# Mutating a minibinder against dTDP-4-dehydrorhamnose 3,5-epimerase

The starting design was a 70-residue minibinder, modelled against dTDP-4-dehydrorhamnose 3,5-epimerase from Actinomycetota.

Target: MTKDQPGPSIVPKATRDRPTVDAEGRRLDVTIEGVMLRRLGPIQVDHRGSLLEVVDTRDAFWSDPIVYAYRFSVLPGRIKGWGMHELQTDRYLLASGRLRVVLYDGRRDSPTFEVVNQIHFADEAPGLLAIPPGVWHADQNTGVTEAAVINFPTRVFDRREPDKYRLDPHGGAIPFDFTLRDG

Starting binder: MPEPEPAIPVKPGATEDEIEALLEAGLARLRARGIDVSNAEIDVEIRYARRASDSPDRPRPYLVIRVERQ

A model of the two together, with the target as the first chain:
Amino acid sequence: MTKDQPGPSIVPKATRDRPTVDAEGRRLDVTIEGVMLRRLGPIQVDHRGSLLEVVDTRDAFWSDPIVYAYRFSVLPGRIKGWGMHELQTDRYLLASGRLRVVLYDGRRDSPTFEVVNQIHFADEAPGLLAIPPGVWHADQNTGVTEAAVINFPTRVFDRREPDKYRLDPHGGAIPFDFTLRDG
Amino acid sequence: MPEPEPAIPVKPGATEDEIEALLEAGLARLRARGIDVSNAEIDVEIRYARRASDSPDRPRPYLVIRVERQ
């Protein structure tokens, strides 16, 4: 009778994908009050290209009408933020590229006051993100090409009295380290 | 269609009565948004969040209320 034992082998170290937890098994996925995330798809592909449906007003994500839109972009390695609006909800669509949107709840009366969320978008993982008033946001390009976002805010821009507030992303008023580390 | 998941901070050492009061407050928030909680299965769990002013080693507990379809 031969013993069937596996010999030494080189086994790649792999981690099974699962919900984010800390070393003590605690789930770390509390969403900031009023933030909405919709993952989009499937992306339909054929020999000519691809199609992704992005606005569907049957979804409550779009319960406020589309009244204004603009496109912005972030170059590789750059961060646009921190920004905050007192009146409008931002509704982001990643149009292309790779983006980490970092959110900080600065609303003192919020049950999620001071909570930080990180939401990742990529061409293969597109989505919609609603950012309510009072929530700070920073958009970091995590890829090697330009990242483009179409924003559908719930209010029309007023050039005379812009509804936008800013903080230095590295200034420490919101303590967050934007450094990206490999896994 | 994703449902809202209210999250309410839980103080250390919260009593059973305090946890129940937090649950009722969360359900009231869902009702105020027009969500009918009487015909839904309600799932309640503790999740944790990192707050910007806290040490990353000490995430804070939150009571999270999930409404399962219907």

The binder's second strand ran alongside target residues R26 to V30, and the following loop lay against target F113 to V116. Its first helix offered R29 and R33 to target E33, while its Y62, on the third strand, rested against target V30 and V115. All structures and effects on binding here are computer predictions, not measurements.

## R51→W + A52→Q

Computed binding fell sharply relative to the starting design, and the mutant could not be placed reliably. Binder R51 had formed a salt bridge with target E114, while A52 nestled against target Y104 and P175. Tryptophan cannot supply that charge and glutamine needs more room, so either mutation could have been responsible.

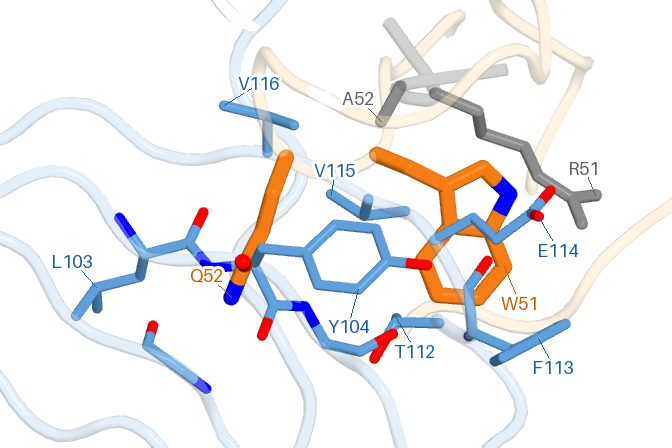
R51→W + A52→Q overlaid on the earlier pose near target Y104, E114 and V115, with old side chains gray, new ones orange and target residues blue. Each close-up shows one of several predicted models, with close polar atoms joined by dashes; the text follows the consensus of the predictions, so the two can differ.

## I42→S + R47→W + Y48→R + S53→D

The modelled interface deteriorated badly, leaving the binder's position uncertain. Binder R47 had paired with target D29, Y48 had leaned on target R26, and S53 had hydrogen-bonded to target E114; I42 had no consistent partner. The mutations removed an ion pair and may have introduced like-charge repulsion at both 48 and 53.

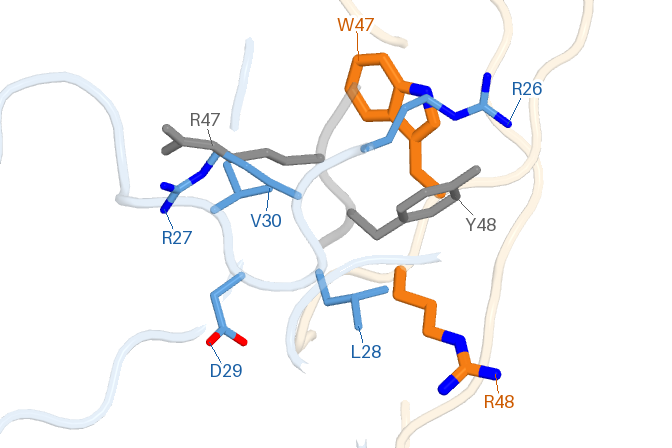
Y48→R and R47→W beside target R26, R27 and D29.

## R51→A + Y62→A

This pair brought a large predicted loss, with no dependable binding arrangement. Both binder side chains had covered target V115, with R51 also reaching target E114 and Y62 target V30. Trimming them probably exposed a hydrophobic patch and removed a salt bridge together.

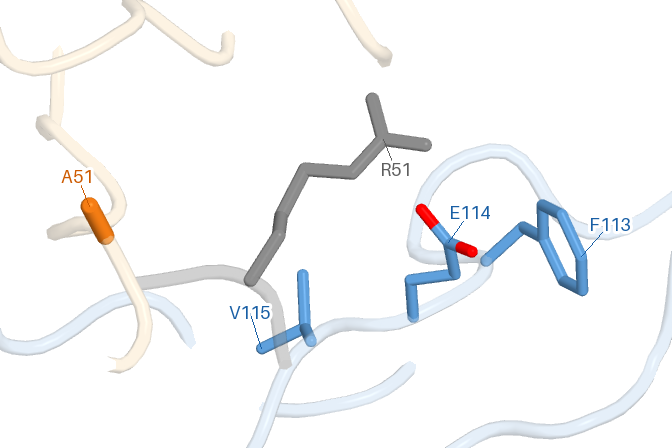
R51→A overlaid on the earlier pose near target F113, E114 and V115.

## M1→D

The mutation was predicted to be harmless but offered no advantage, so it was not kept. The binder's terminal methionine had only grazed target R38, D59 and A60. Aspartate sat near the like-charged target D59, a mismatch that a mobile chain end can probably accommodate.

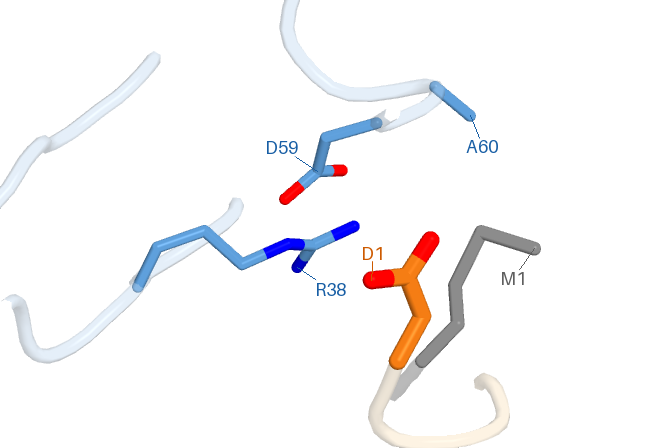
M1→D near target R38, D59 and A60.

## Y48→I

Computed binding went down, and the placement became uncertain. Binder Y48 had contacted target R26 and shared a backbone hydrogen bond with target R27. Isoleucine retains the same backbone groups, which suggests that the shape of the aromatic side chain mattered.

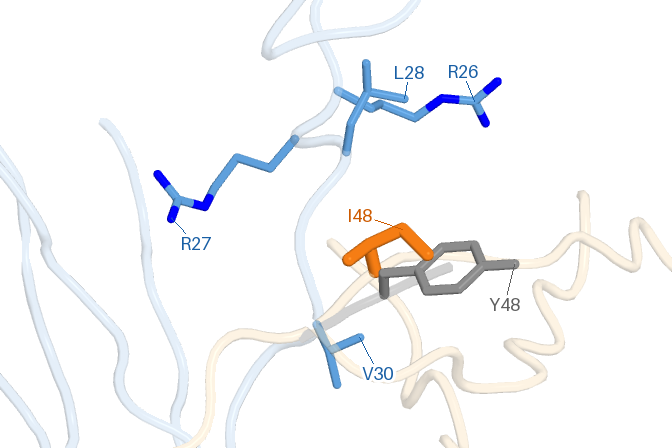
Y48→I alongside target R26, R27 and L28.

## R47→W + Y48→R + R51→D + P59→D

A large loss was predicted, and no convincing complex emerged. The mutations removed the binder arginines paired with target D29 and E114, and replaced both binder residues lying against target R26. Aspartate at 51 might also have repelled target E114, although no individual effect could be separated.

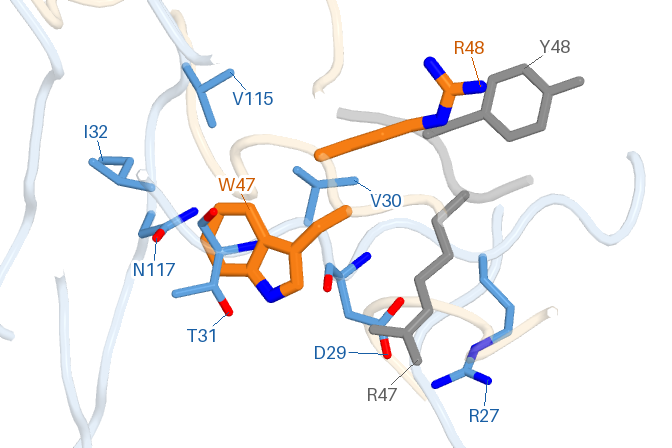
R47→W and Y48→R overlaid on the earlier pose near target R27, D29 and V30.

## P6→V

The modelled interface improved, and this mutant became the running best. Proline and valine alike only brushed target E33, so the contacts did not explain the gain. Valine suits a β-strand better than proline does and may have steadied the binder's first strand.

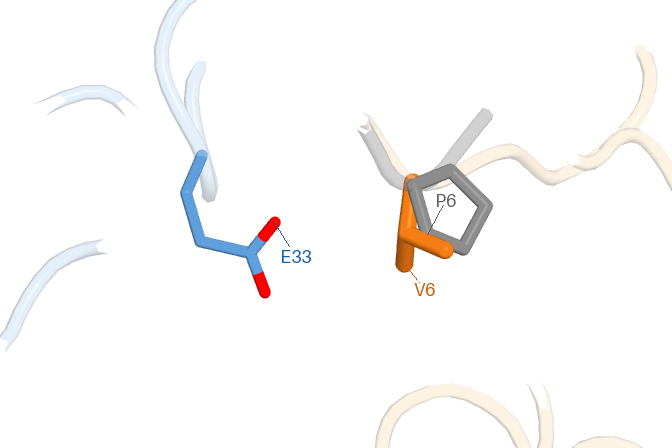
P6→V near target E33.

## A7→Y

Computed binding dropped steeply from the new running best, and the binder had no well-defined placement. Its A7 had sat at the edge of contact with target V30, P111 and T112. That gap was probably too tight for a tyrosine ring.

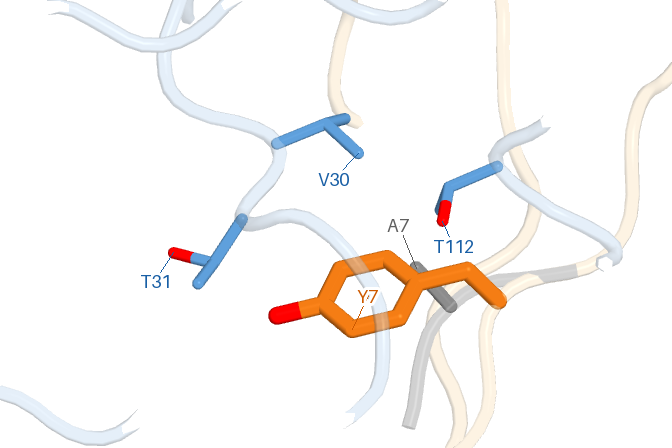
A7→Y beside target V30, T31 and T112.

## R29→E

This charge reversal was predicted to be very harmful. Binder R29 had formed a salt bridge with target E33 and lain against target P111; glutamate kept neither contact. Binder R33 picked up a bridge to target E33, but the binder's N-terminus lost touch with target R38 and D59. A long, positive side chain appeared to suit position 29.

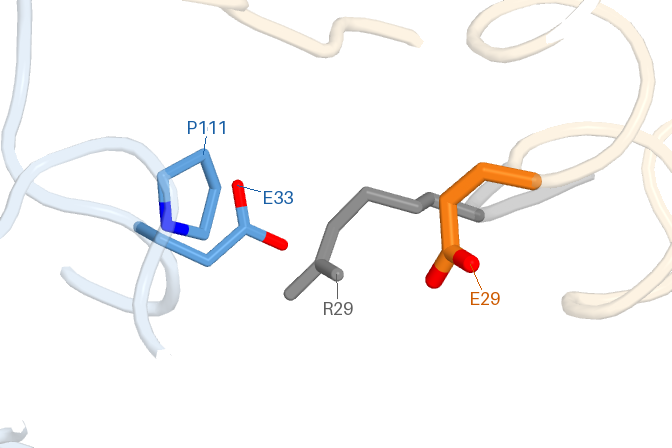
R29→E near target E33 and P111.

## P2→A + Y48→A + A52→G + S53→P

The modelled interface deteriorated severely and yielded no trustworthy pose. The mutations shortened the binder side chains facing target R38, R26 and the Y104/P175 pair, and removed the hydroxyl that bonded to target E114. Adjacent glycine and proline could also have reshaped the binder loop.

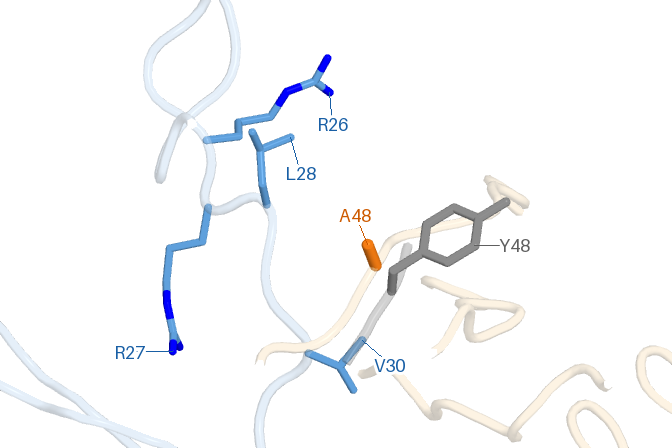
Y48→A beside target R26, R27 and L28.

## A7→E + R47→P + R50→E + R51→K

Computed binding went far down, with the docking unresolved. Binder A7 and R50 had made only light contacts, whereas R47 and R51 had paired with target D29 and E114. Lysine preserved the charge at 51, but proline at 47 lost it and could have distorted the strand. Blame could not be assigned to one mutation.

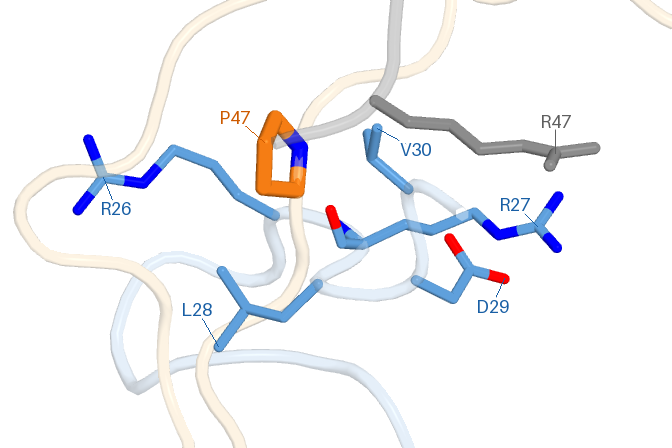
R47→P overlaid on the earlier pose near target R27, L28 and D29.

## A7→W + R47→N + A52→N + P59→W

The result was another large predicted loss without a reliable placement. Binder position 47 gave up the charge that matched target D29, and larger side chains replaced A7 near target T112, A52 against target Y104 and P175, and P59 against target L28. Crowding was a plausible contributor.

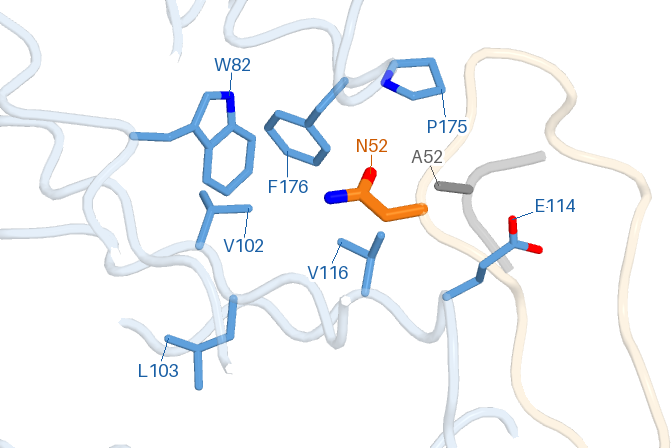
A52→N overlaid on the earlier pose near target E114, V116 and P175.

## P59→T + Q70→N

These mutations gave a predicted gain and joined P6→V in the running best. Binder T59 gave up proline's contact with target L28, and position 70 had no lasting target contact before or after. Binder R33 gained a salt bridge with target E33, yet R51 lost its bridge to target E114 and its contact with target V115, and Y48 lost a backbone bond to target D29. The contacts offered no clear explanation for the gain.

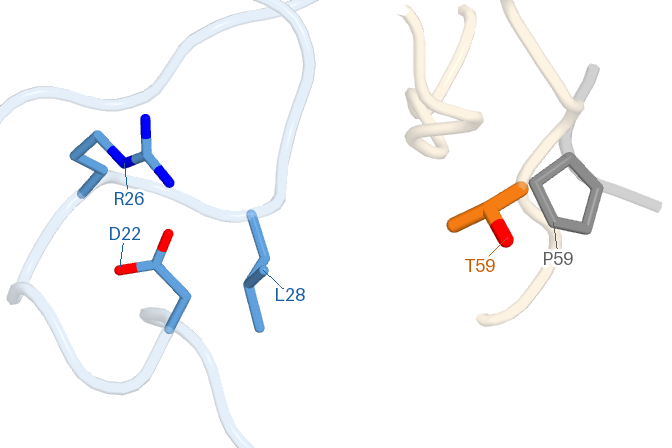
P59→T near target D22, R26 and L28.

## Y62→F

Removing this hydroxyl was predicted to be harmful. The binder's ring still met target V30 but traded target V115 for T112, while binder R51 gained a hydrogen bond to the target F113 backbone. The hydroxyl may have helped hold the ring over both valines.

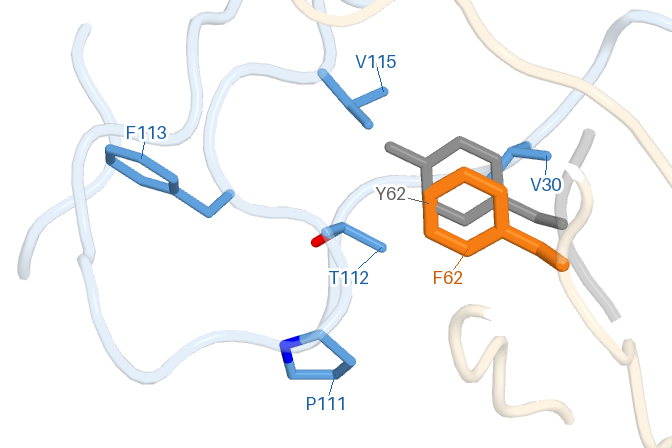
Y62→F among target V30, T112 and V115.

## R33→Y + A52→G

Computed binding fell a long way, and the binder's placement was again in doubt. Tyrosine could not reproduce binder R33's salt bridge with target E33. Glycine removed the methyl group facing target Y104 and P175 and may have loosened the backbone bonded to target E114. Either could have contributed.

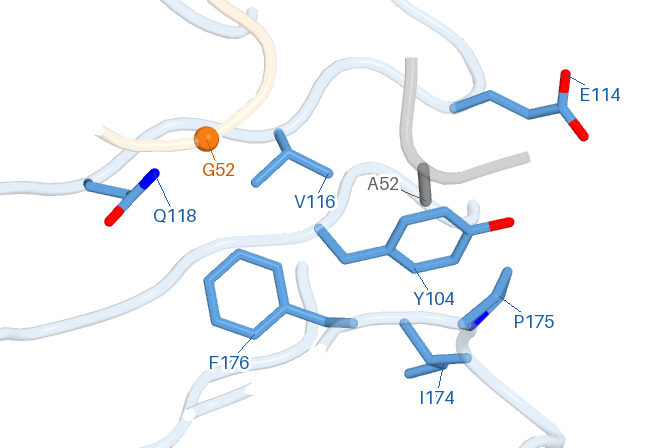
A52→G overlaid on the earlier pose near target Y104, E114 and P175.

## I8→M + Y48→W + R50→H + R58→E

The modelled interface improved, and all four mutations entered the running best. Binder M8 settled against target P111, which isoleucine had only skimmed. W48 made a backbone hydrogen bond with target V30, where tyrosine had by then been only loosely engaged. H50 kept the backbone bond to target V116 and rested against that residue instead of target F176. Binder position 58 remained without a steady partner, while R51 recovered its target E114 salt bridge and V115 contact. Closer packing and backbone pairing probably helped, but no mutation was tested alone.

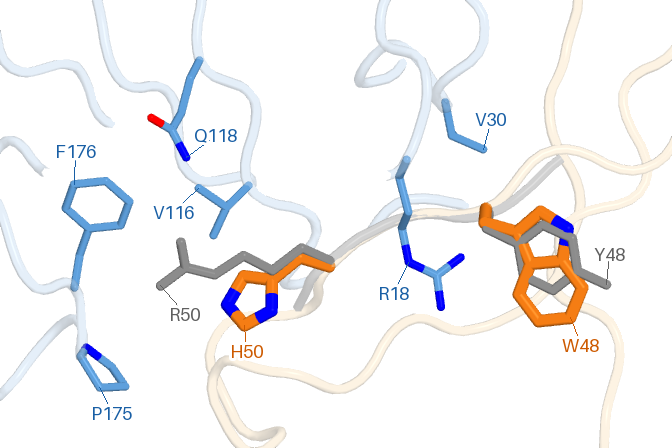
R50→H and Y48→W near target V30, V116 and F176.

## What the predictions favored

The best design overall carried P6→V + I8→M + Y48→W + R50→H + R58→E + P59→T + Q70→N. Its computed binding was far above that of the start, and its interface was modelled with confidence.

Final binder: MPEPEVAMPVKPGATEDEIEALLEAGLARLRARGIDVSNAEIDVEIRWAHRASDSPDETRPYLVIRVERN

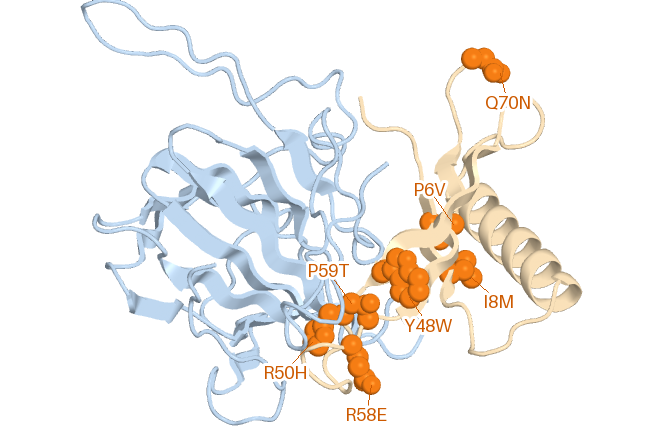
The final complex, with the target pale blue, the binder pale orange and side chains differing from the start as orange spheres.

The predictions favored a binder that hydrogen-bonded through its backbone at 48, 50 and 52 to target V30, V116 and E114. Its A49 and Y62 covered target V30 and V115, with tyrosine preferred over phenylalanine, and its M8 and P9 lay against target P111. An aromatic residue suited binder position 48, and a long, positive side chain at 29 complemented target E33.

Binder R47 near target D29, R51 and S53 at target E114, and the small A52 against target Y104 and P175 also seemed worth keeping, although they were only ever mutated in combinations. The clearest things to avoid were bulk at binder position 7, a negative charge at 29 and isoleucine in place of the ring at 48.